The target is a pyridoxamine 5'-phosphate oxidase family protein from Actinomycetota.

Target sequence: MSQNVPLDELETAATAYGDTAYAVINSTEGAPRVTHVRTRFVGELIEILLGRGAASAARSNPSMSLVWPATADQSMSLIADGQAEVLEEPTPETAVRVRVTGAVRHRPAP

Starting minibinder sequence: MSKEEEEEEGYSLSDYFDGPEGVDAEEYESLFSGYLPKFKRLVKKYGEALQNAENRDEQYDALHQLVKGYAKFQAKIEKEAS

Co-folded model of the target and the binder:
Amino acid sequence: MSQNVPLDELETAATAYGDTAYAVINSTEGAPRVTHVRTRFVGELIEILLGRGAASAARSNPSMSLVWPATADQSMSLIADGQAEVLEEPTPETAVRVRVTGAVRHRPAP
Amino acid sequence: MSKEEEEEEGYSLSDYFDGPEGVDAEEYESLFSGYLPKFKRLVKKYGEALQNAENRDEQYDALHQLVKGYAKFQAKIEKEAS
């Protein structure tokens, strides 16, 4: 079950989950890469820091998702789809801005 | 066939999971080695579901389950590394 989250409400929705999320970066040849990131909303963008491998993957394939997993207080996961902009050459702490293109609250069907 | 399982044996932790900042790769390998088979099964099931999703509901189902599983492994590793 998915409930649409308007993008101008995303930051407020995310506050109920906390200031971290899981970045899921797609790969063309292997399993998706998952990393735990601190999120910072800057206007319509979400700034995160990625490790070198995740940043290289996001530069090669900028389509990614941010997932705030369900908690005791939030029965649904918050999922934002977006496009990554890798702001510098990958380092162990690489600045990335994510432009969110869509967001939902989601619970898998029973 | 056992070949599909053997093809998955070559993966290291860094192929699937970026651990918390400051944790040495060798330390993760030592702590995580006992969980590697379970980790491979999680990634196979939900990572393949994500890559093969035909619509947004399937994509979100896969994302939800993949991250839920990752969060559990990360929490266990952090507890054991502390």

Every structure and effect on binding described here is a computed prediction, not a measurement.

The first design carries L66W and Q74H, both in the binder's second helix. In the starting binder, our initial baseline, L66 rests against target V34, while Q74 hydrogen-bonds to target Y22 and H36. Predicted affinity decreases. W66 still meets V34, but H74 finds no steady partner, so the missing hydrogen bonds are a likely cause.

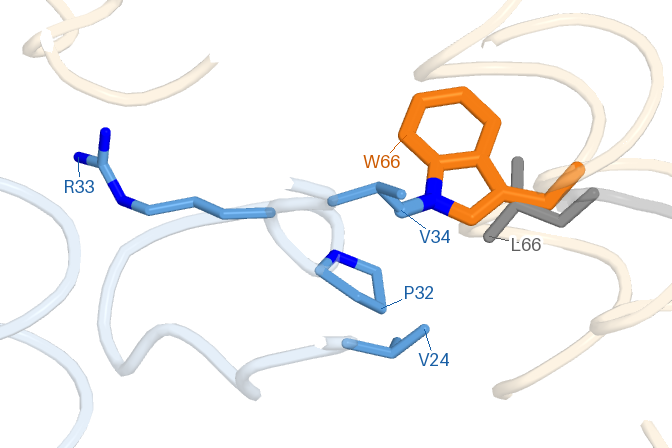
L66W near target V24, P32 and V34, with the old side chain in gray, the new one in orange and target residues in blue. Each close-up shows one of several predicted models, with close polar atoms joined by dashes; the text follows the consensus of the predictions, so the two can differ.

Next come D18E, at a loop position that grazes target T35, and H64Y, replacing a second-helix histidine that hydrogen-bonds to target S77 and leans on P108. Predicted binding is about the same, and the baseline stays. E18 settles against T35, while Y64 keeps only P108. The S77 bond may be dispensable, or the new loop contact may offset its loss.

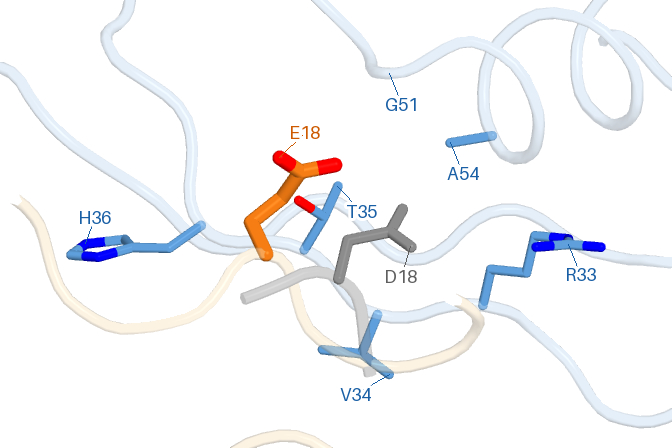
D18E beside target V34, T35 and H36.

R56K and A71I alter the second helix, where R56 brushes target D81 and A71 sits against target Y22. The prediction hardly moves, and neither mutation is kept. K56 forms a salt bridge with D81, and I71 adds target P69. Losses elsewhere, including hydrogen bonds to target H106 and S77, may cancel these additions.

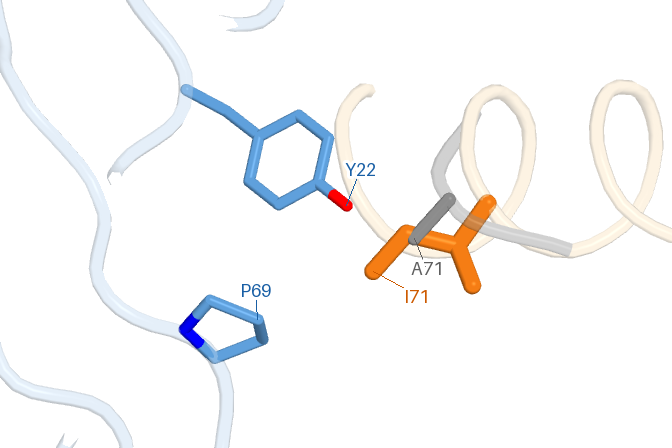
A71I next to target Y22 and P69.

L50M changes a first-helix leucine lying against target P32, and Q74N shortens the glutamine bonded to target Y22 and H36. This design comes out behind in the prediction. M50 leaves P32 and only skims target N26, while N74 hardly reaches its partners. Asparagine has the same amide as glutamine but one carbon less, which probably leaves it too short.

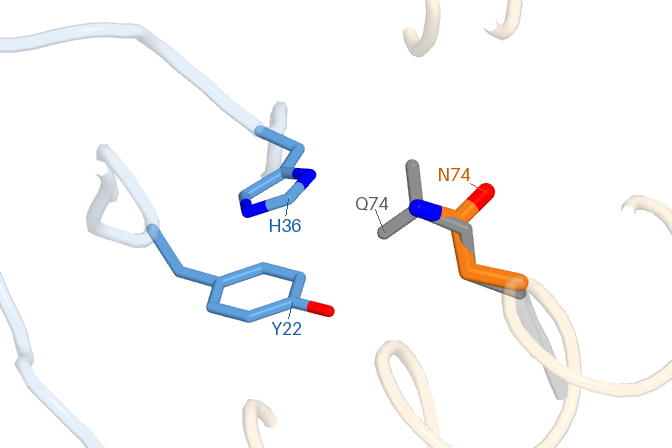
Q74N with target Y22 and H36.

L63A trims a second-helix leucine nestled among target strand residues V24, S65, V67 and I79, while A71F enlarges the alanine facing target Y22. The predicted loss is large. No reliable bound arrangement emerges, so new contacts cannot be read. Removing a hydrophobic anchor, crowding Y22, or both could be responsible.

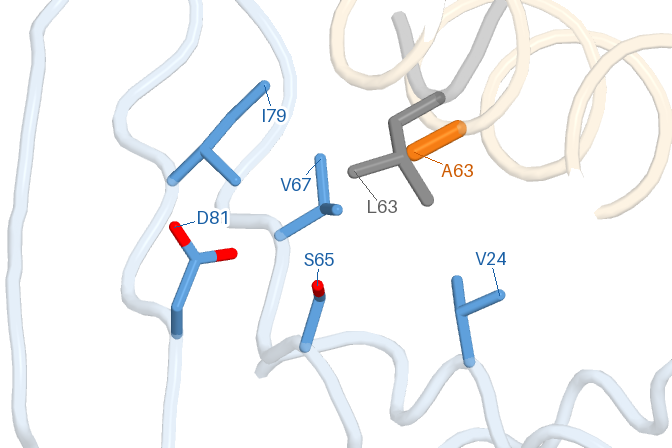
L63A among target V24, S65, V67 and I79.

L66A and Y70M change two residues a helical turn apart, both touching target V34. The pair is expected to reduce affinity. A66 scarcely reaches V34, M70 contacts both V34 and target Y22, and the binder shifts position. Thinner hydrophobic cover over V34 may seat the helix less well.

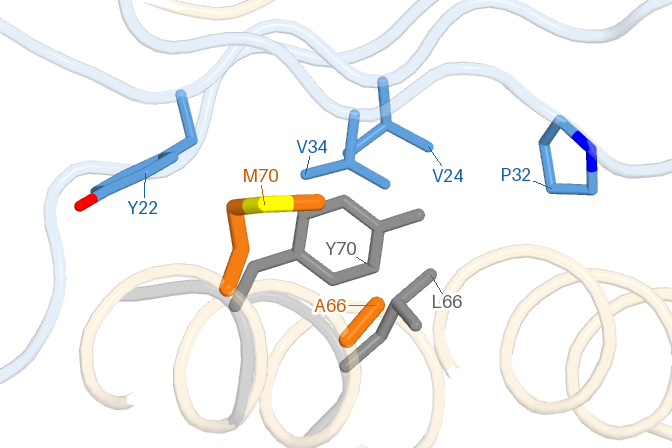
Y70M and L66A near target Y22, V24 and V34.

L66A is then paired with D61N. Binder L66 covers target V34, while D61 hydrogen-bonds to target H106 through both backbone and side chain and touches P108. Predicted affinity decreases sharply. N61 bonds instead to the backbone of target A109, A66 has no stable contact, and binder Q74 lets go of target H36. The helix seems to loosen at several points, though neither mutation can be blamed alone.

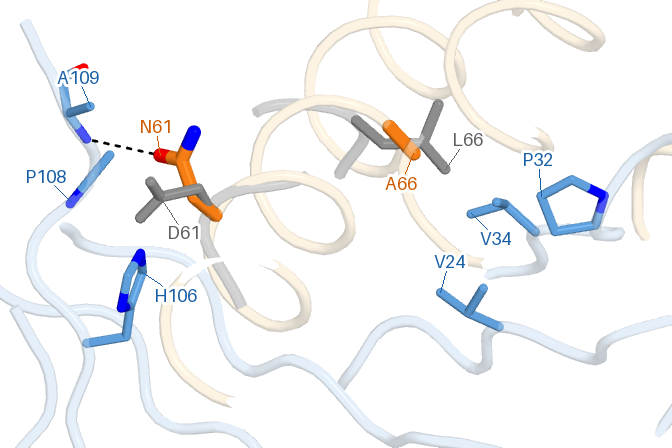
D61N and L66A with target V34, H106, P108 and A109.

The next mutations are V67D and Y70I. Binder V67 fits against target Y22, V67 and P69, and binder Y70 lies on target V34. The pair is predicted to diminish binding greatly, and the binder cannot be placed with confidence. A plausible reason is the cost of stripping water from a charged aspartate on a hydrophobic patch, although losing the tyrosine ring may contribute.

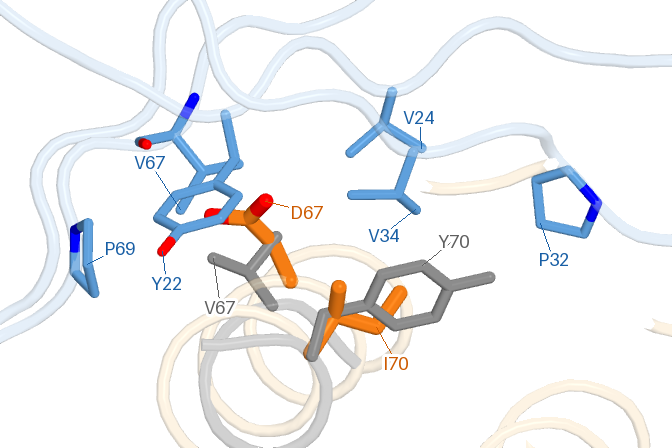
V67D and Y70I, laid onto the baseline's pose, near target Y22, V34, V67 and P69.

H64D replaces the histidine contacting target S77 and P108, and V67P the valine on target Y22, V67 and P69. The result is a predicted loss. Both new residues keep those partners, but farther along, binder A71 leaves Y22 and binder Q74 loses its hydrogen bonds. Proline cannot donate a backbone hydrogen bond, so it may distort that stretch of helix.

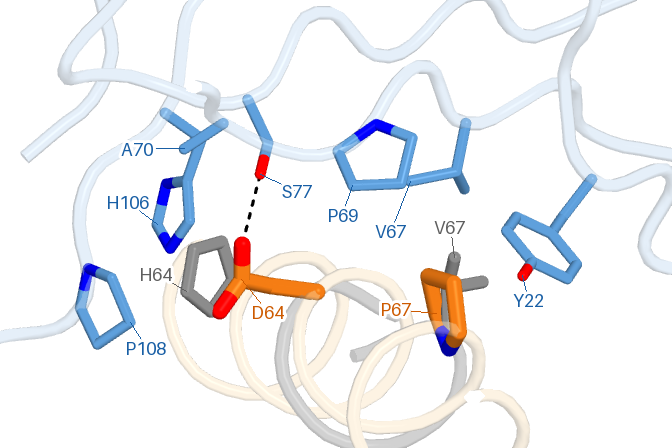
H64D and V67P with target Y22, P69, S77 and P108.

Y11E changes a loop residue with no steady target contact, and D57K a second-helix residue that grazes target S2 and H106. The design comes out ahead in the prediction and becomes the baseline, carrying both mutations forward. E11 still has no steady partner and K57 only brushes H106, so the contacts do not explain the gain.

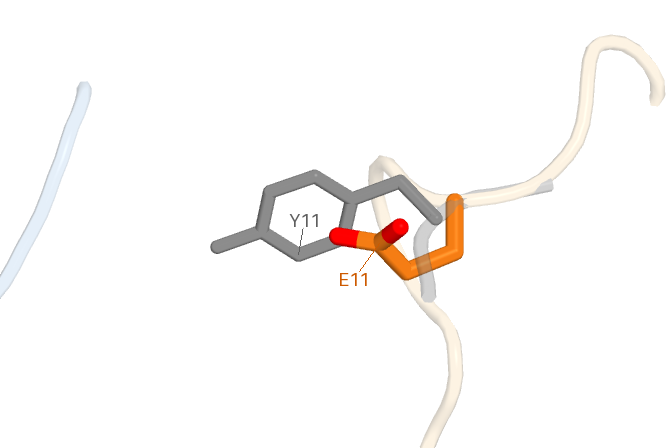
Y11E, with the old binder laid onto the new pose and no target residue close enough to draw.

Y16L, at a loop position lightly touching target V34 and T35, is combined with L63A, at the leucine seated on target V24, S65, V67 and I79. Predicted affinity decreases against the new baseline. L16 remains marginal, and A63 retains only faint contact with target V67 and I79. The likelier cause is that a methyl group cannot fill the space leucine leaves.

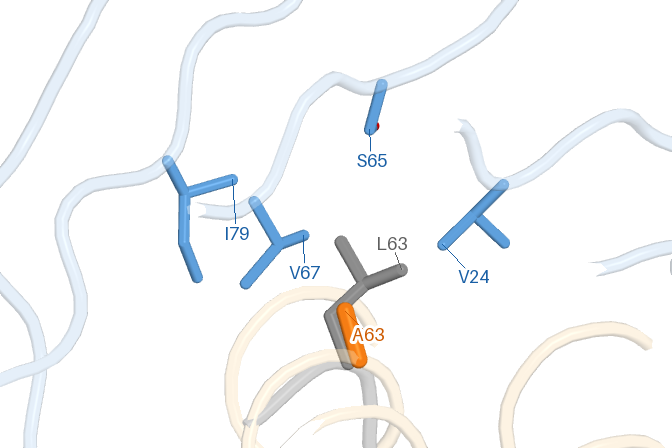
L63A facing target V24, S65, V67 and I79.

V67I and Y70K follow. In this baseline, binder V67 meets target Y22, V67 and P69, and binder Y70 meets target Y22 and V34. The pair is expected to reduce affinity substantially. Both replacements keep those contacts, and K70 adds target T35, yet binder L50 and Q51 lose their hold on target P32 and G30. Extra bulk at 67 or a charge beside V34 may disturb how the first helix sits.

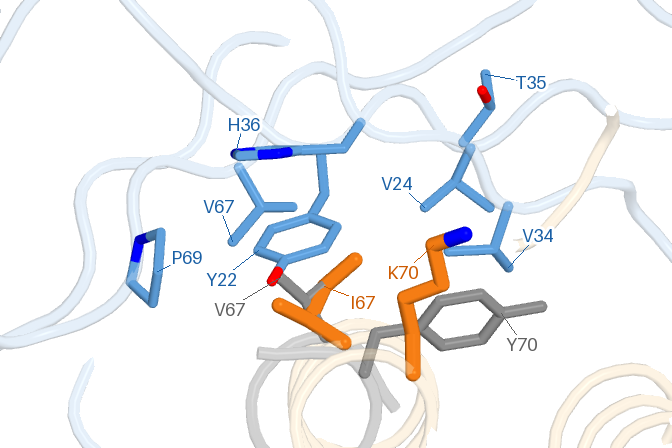
V67I and Y70K near target Y22, V34, T35 and P69.

E9I replaces a loop glutamate salt-bridged to target R33, and D61N the aspartate on target H106 and P108. The prediction is essentially level, so the baseline stands. I9 rests on target A31, while N61 keeps P108 and the side-chain bond to H106. The charge at 61 therefore seems unnecessary, and the earlier large loss with D61N may have depended on its pairing with L66A.

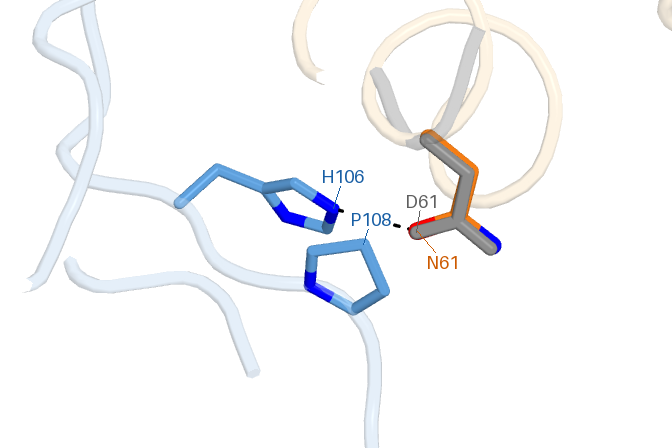
D61N beside target H106 and P108.

V43F enlarges a first-helix valine that skims target A31 and P32, and Q59R replaces a second-helix glutamine just within reach of target D81. Together they are predicted to boost binding, and both join the baseline. F43 now lies against target V34, and R59 forms a salt bridge with D81 as binder R56 loses its own. Better hydrophobic cover and a better-placed charge could each help, but their effects are not separated.

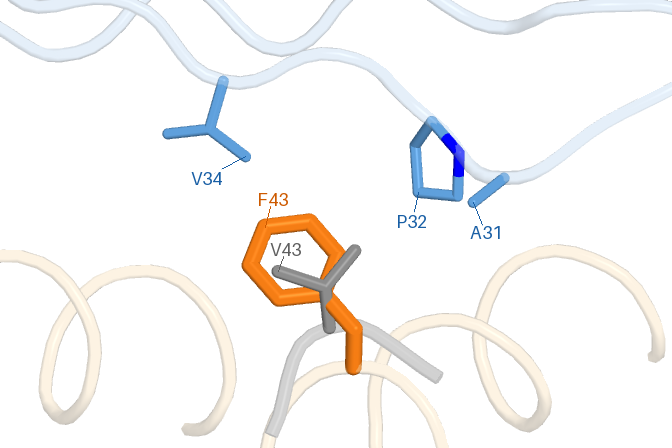
V43F near target A31, P32 and V34.

Y60T and L63A shrink neighboring side chains. Binder Y60 spans target I79, V104 and H106 and hydrogen-bonds to D81, while L63 covers target V24, S65, V67 and I79. The design falls far behind in the prediction. T60 keeps I79 and H106 but loses V104 and D81, and A63 holds only V24. The smaller residues probably leave much of this strand surface uncovered.

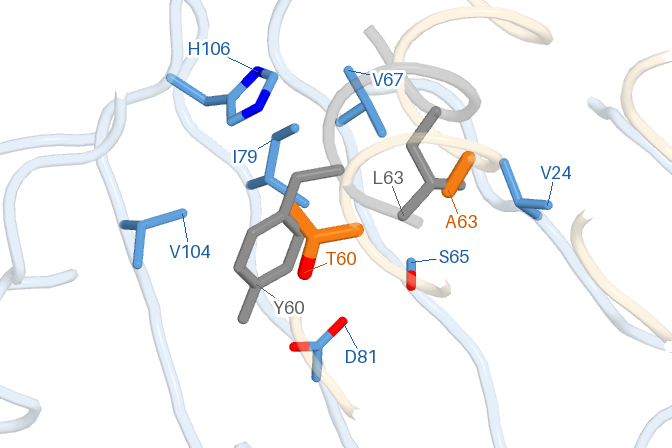
Y60T and L63A over target V24, I79, D81, V104 and H106.

H64N and Q74E exchange polar residues, H64 being bonded to target S77 and Q74 to target Y22 and H36. Predicted affinity is little changed, and neither is adopted. N64 and E74 both preserve those hydrogen bonds. Glutamate matches glutamine's length, unlike the histidine and asparagine tried earlier, suggesting that reach matters more than charge at 74.

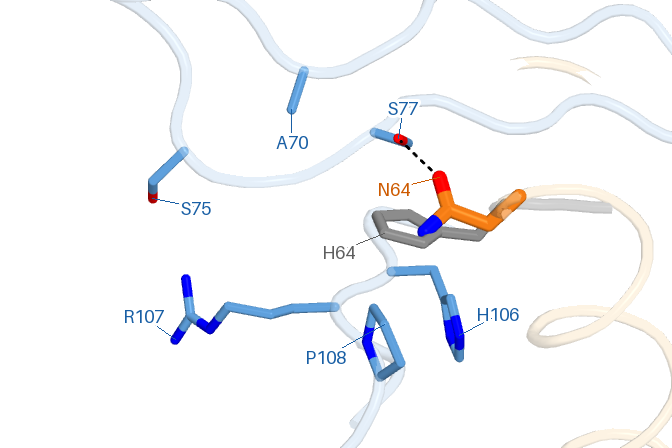
H64N with target S77, H106 and P108.

G47A and L50H alter the first helix, where G47 grazes target P32 and L50 rests on it. A large predicted loss follows. The binder shifts, A47 makes no steady contact, H50 moves to target N26, and binder Q51 loses its bond to the backbone of target G30. An added methyl at 47 or a polar ring at 50 may fit poorly against this target loop.

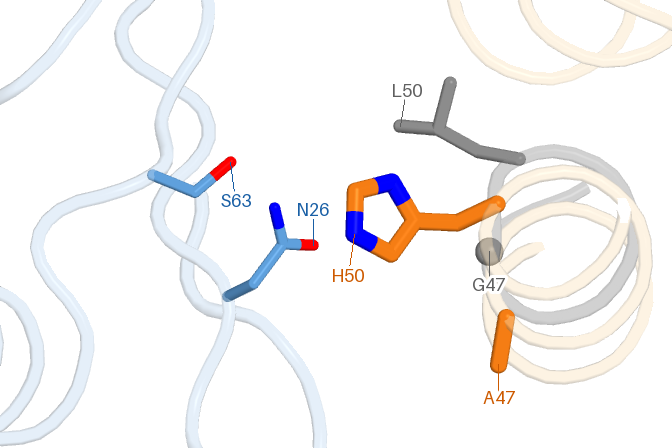
L50H and G47A near target N26 and S63, with the old binder laid onto the new pose.

The best design overall carries Y11E, V43F, D57K and Q59R. It comes out far ahead of the starting binder in the prediction, with a confidently modelled interface.

Final sequence: MSKEEEEEEGESLSDYFDGPEGVDAEEYESLFSGYLPKFKRLFKKYGEALQNAENRKERYDALHQLVKGYAKFQAKIEKEAS

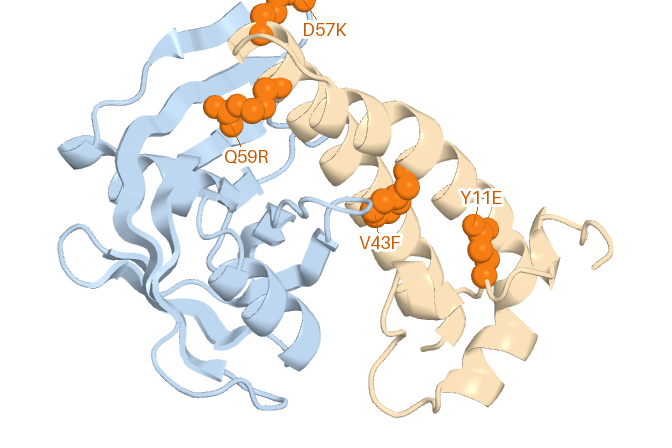
The final complex, with the target in pale blue, the binder in pale orange and the mutated side chains as orange spheres.

The predictions favor a binder whose second helix lays hydrophobic side chains across the target's strands: a tyrosine at 60 reaching target I79, V104 and D81, a leucine at 63, and a compact valine at 67 against target Y22, V67 and P69. Binder L66 and Y70, joined by F43 from the first helix, cover target V34. Binder L50 and Q51 hold the target loop at P32 and G30, with a glycine nearby at binder position 47.

Around this core, the favored polar groups are a hydrogen-bonding side chain at 61 for target H106, one of glutamine's length at 74 for target Y22 and H36, and possibly an arginine at 59 for target D81. Binder position 64 appears more tolerant, and E11 and K57 are favored together without a clear structural reason.

Because mutations come in pairs, individual preferences remain inferences. Still, the predictions argue against shrinking binder residues 60, 63 or 66, shortening 74, placing aspartate or proline at 67, and replacing L50 or Y70. They also caution against trusting a newly gained contact when established ones are lost elsewhere.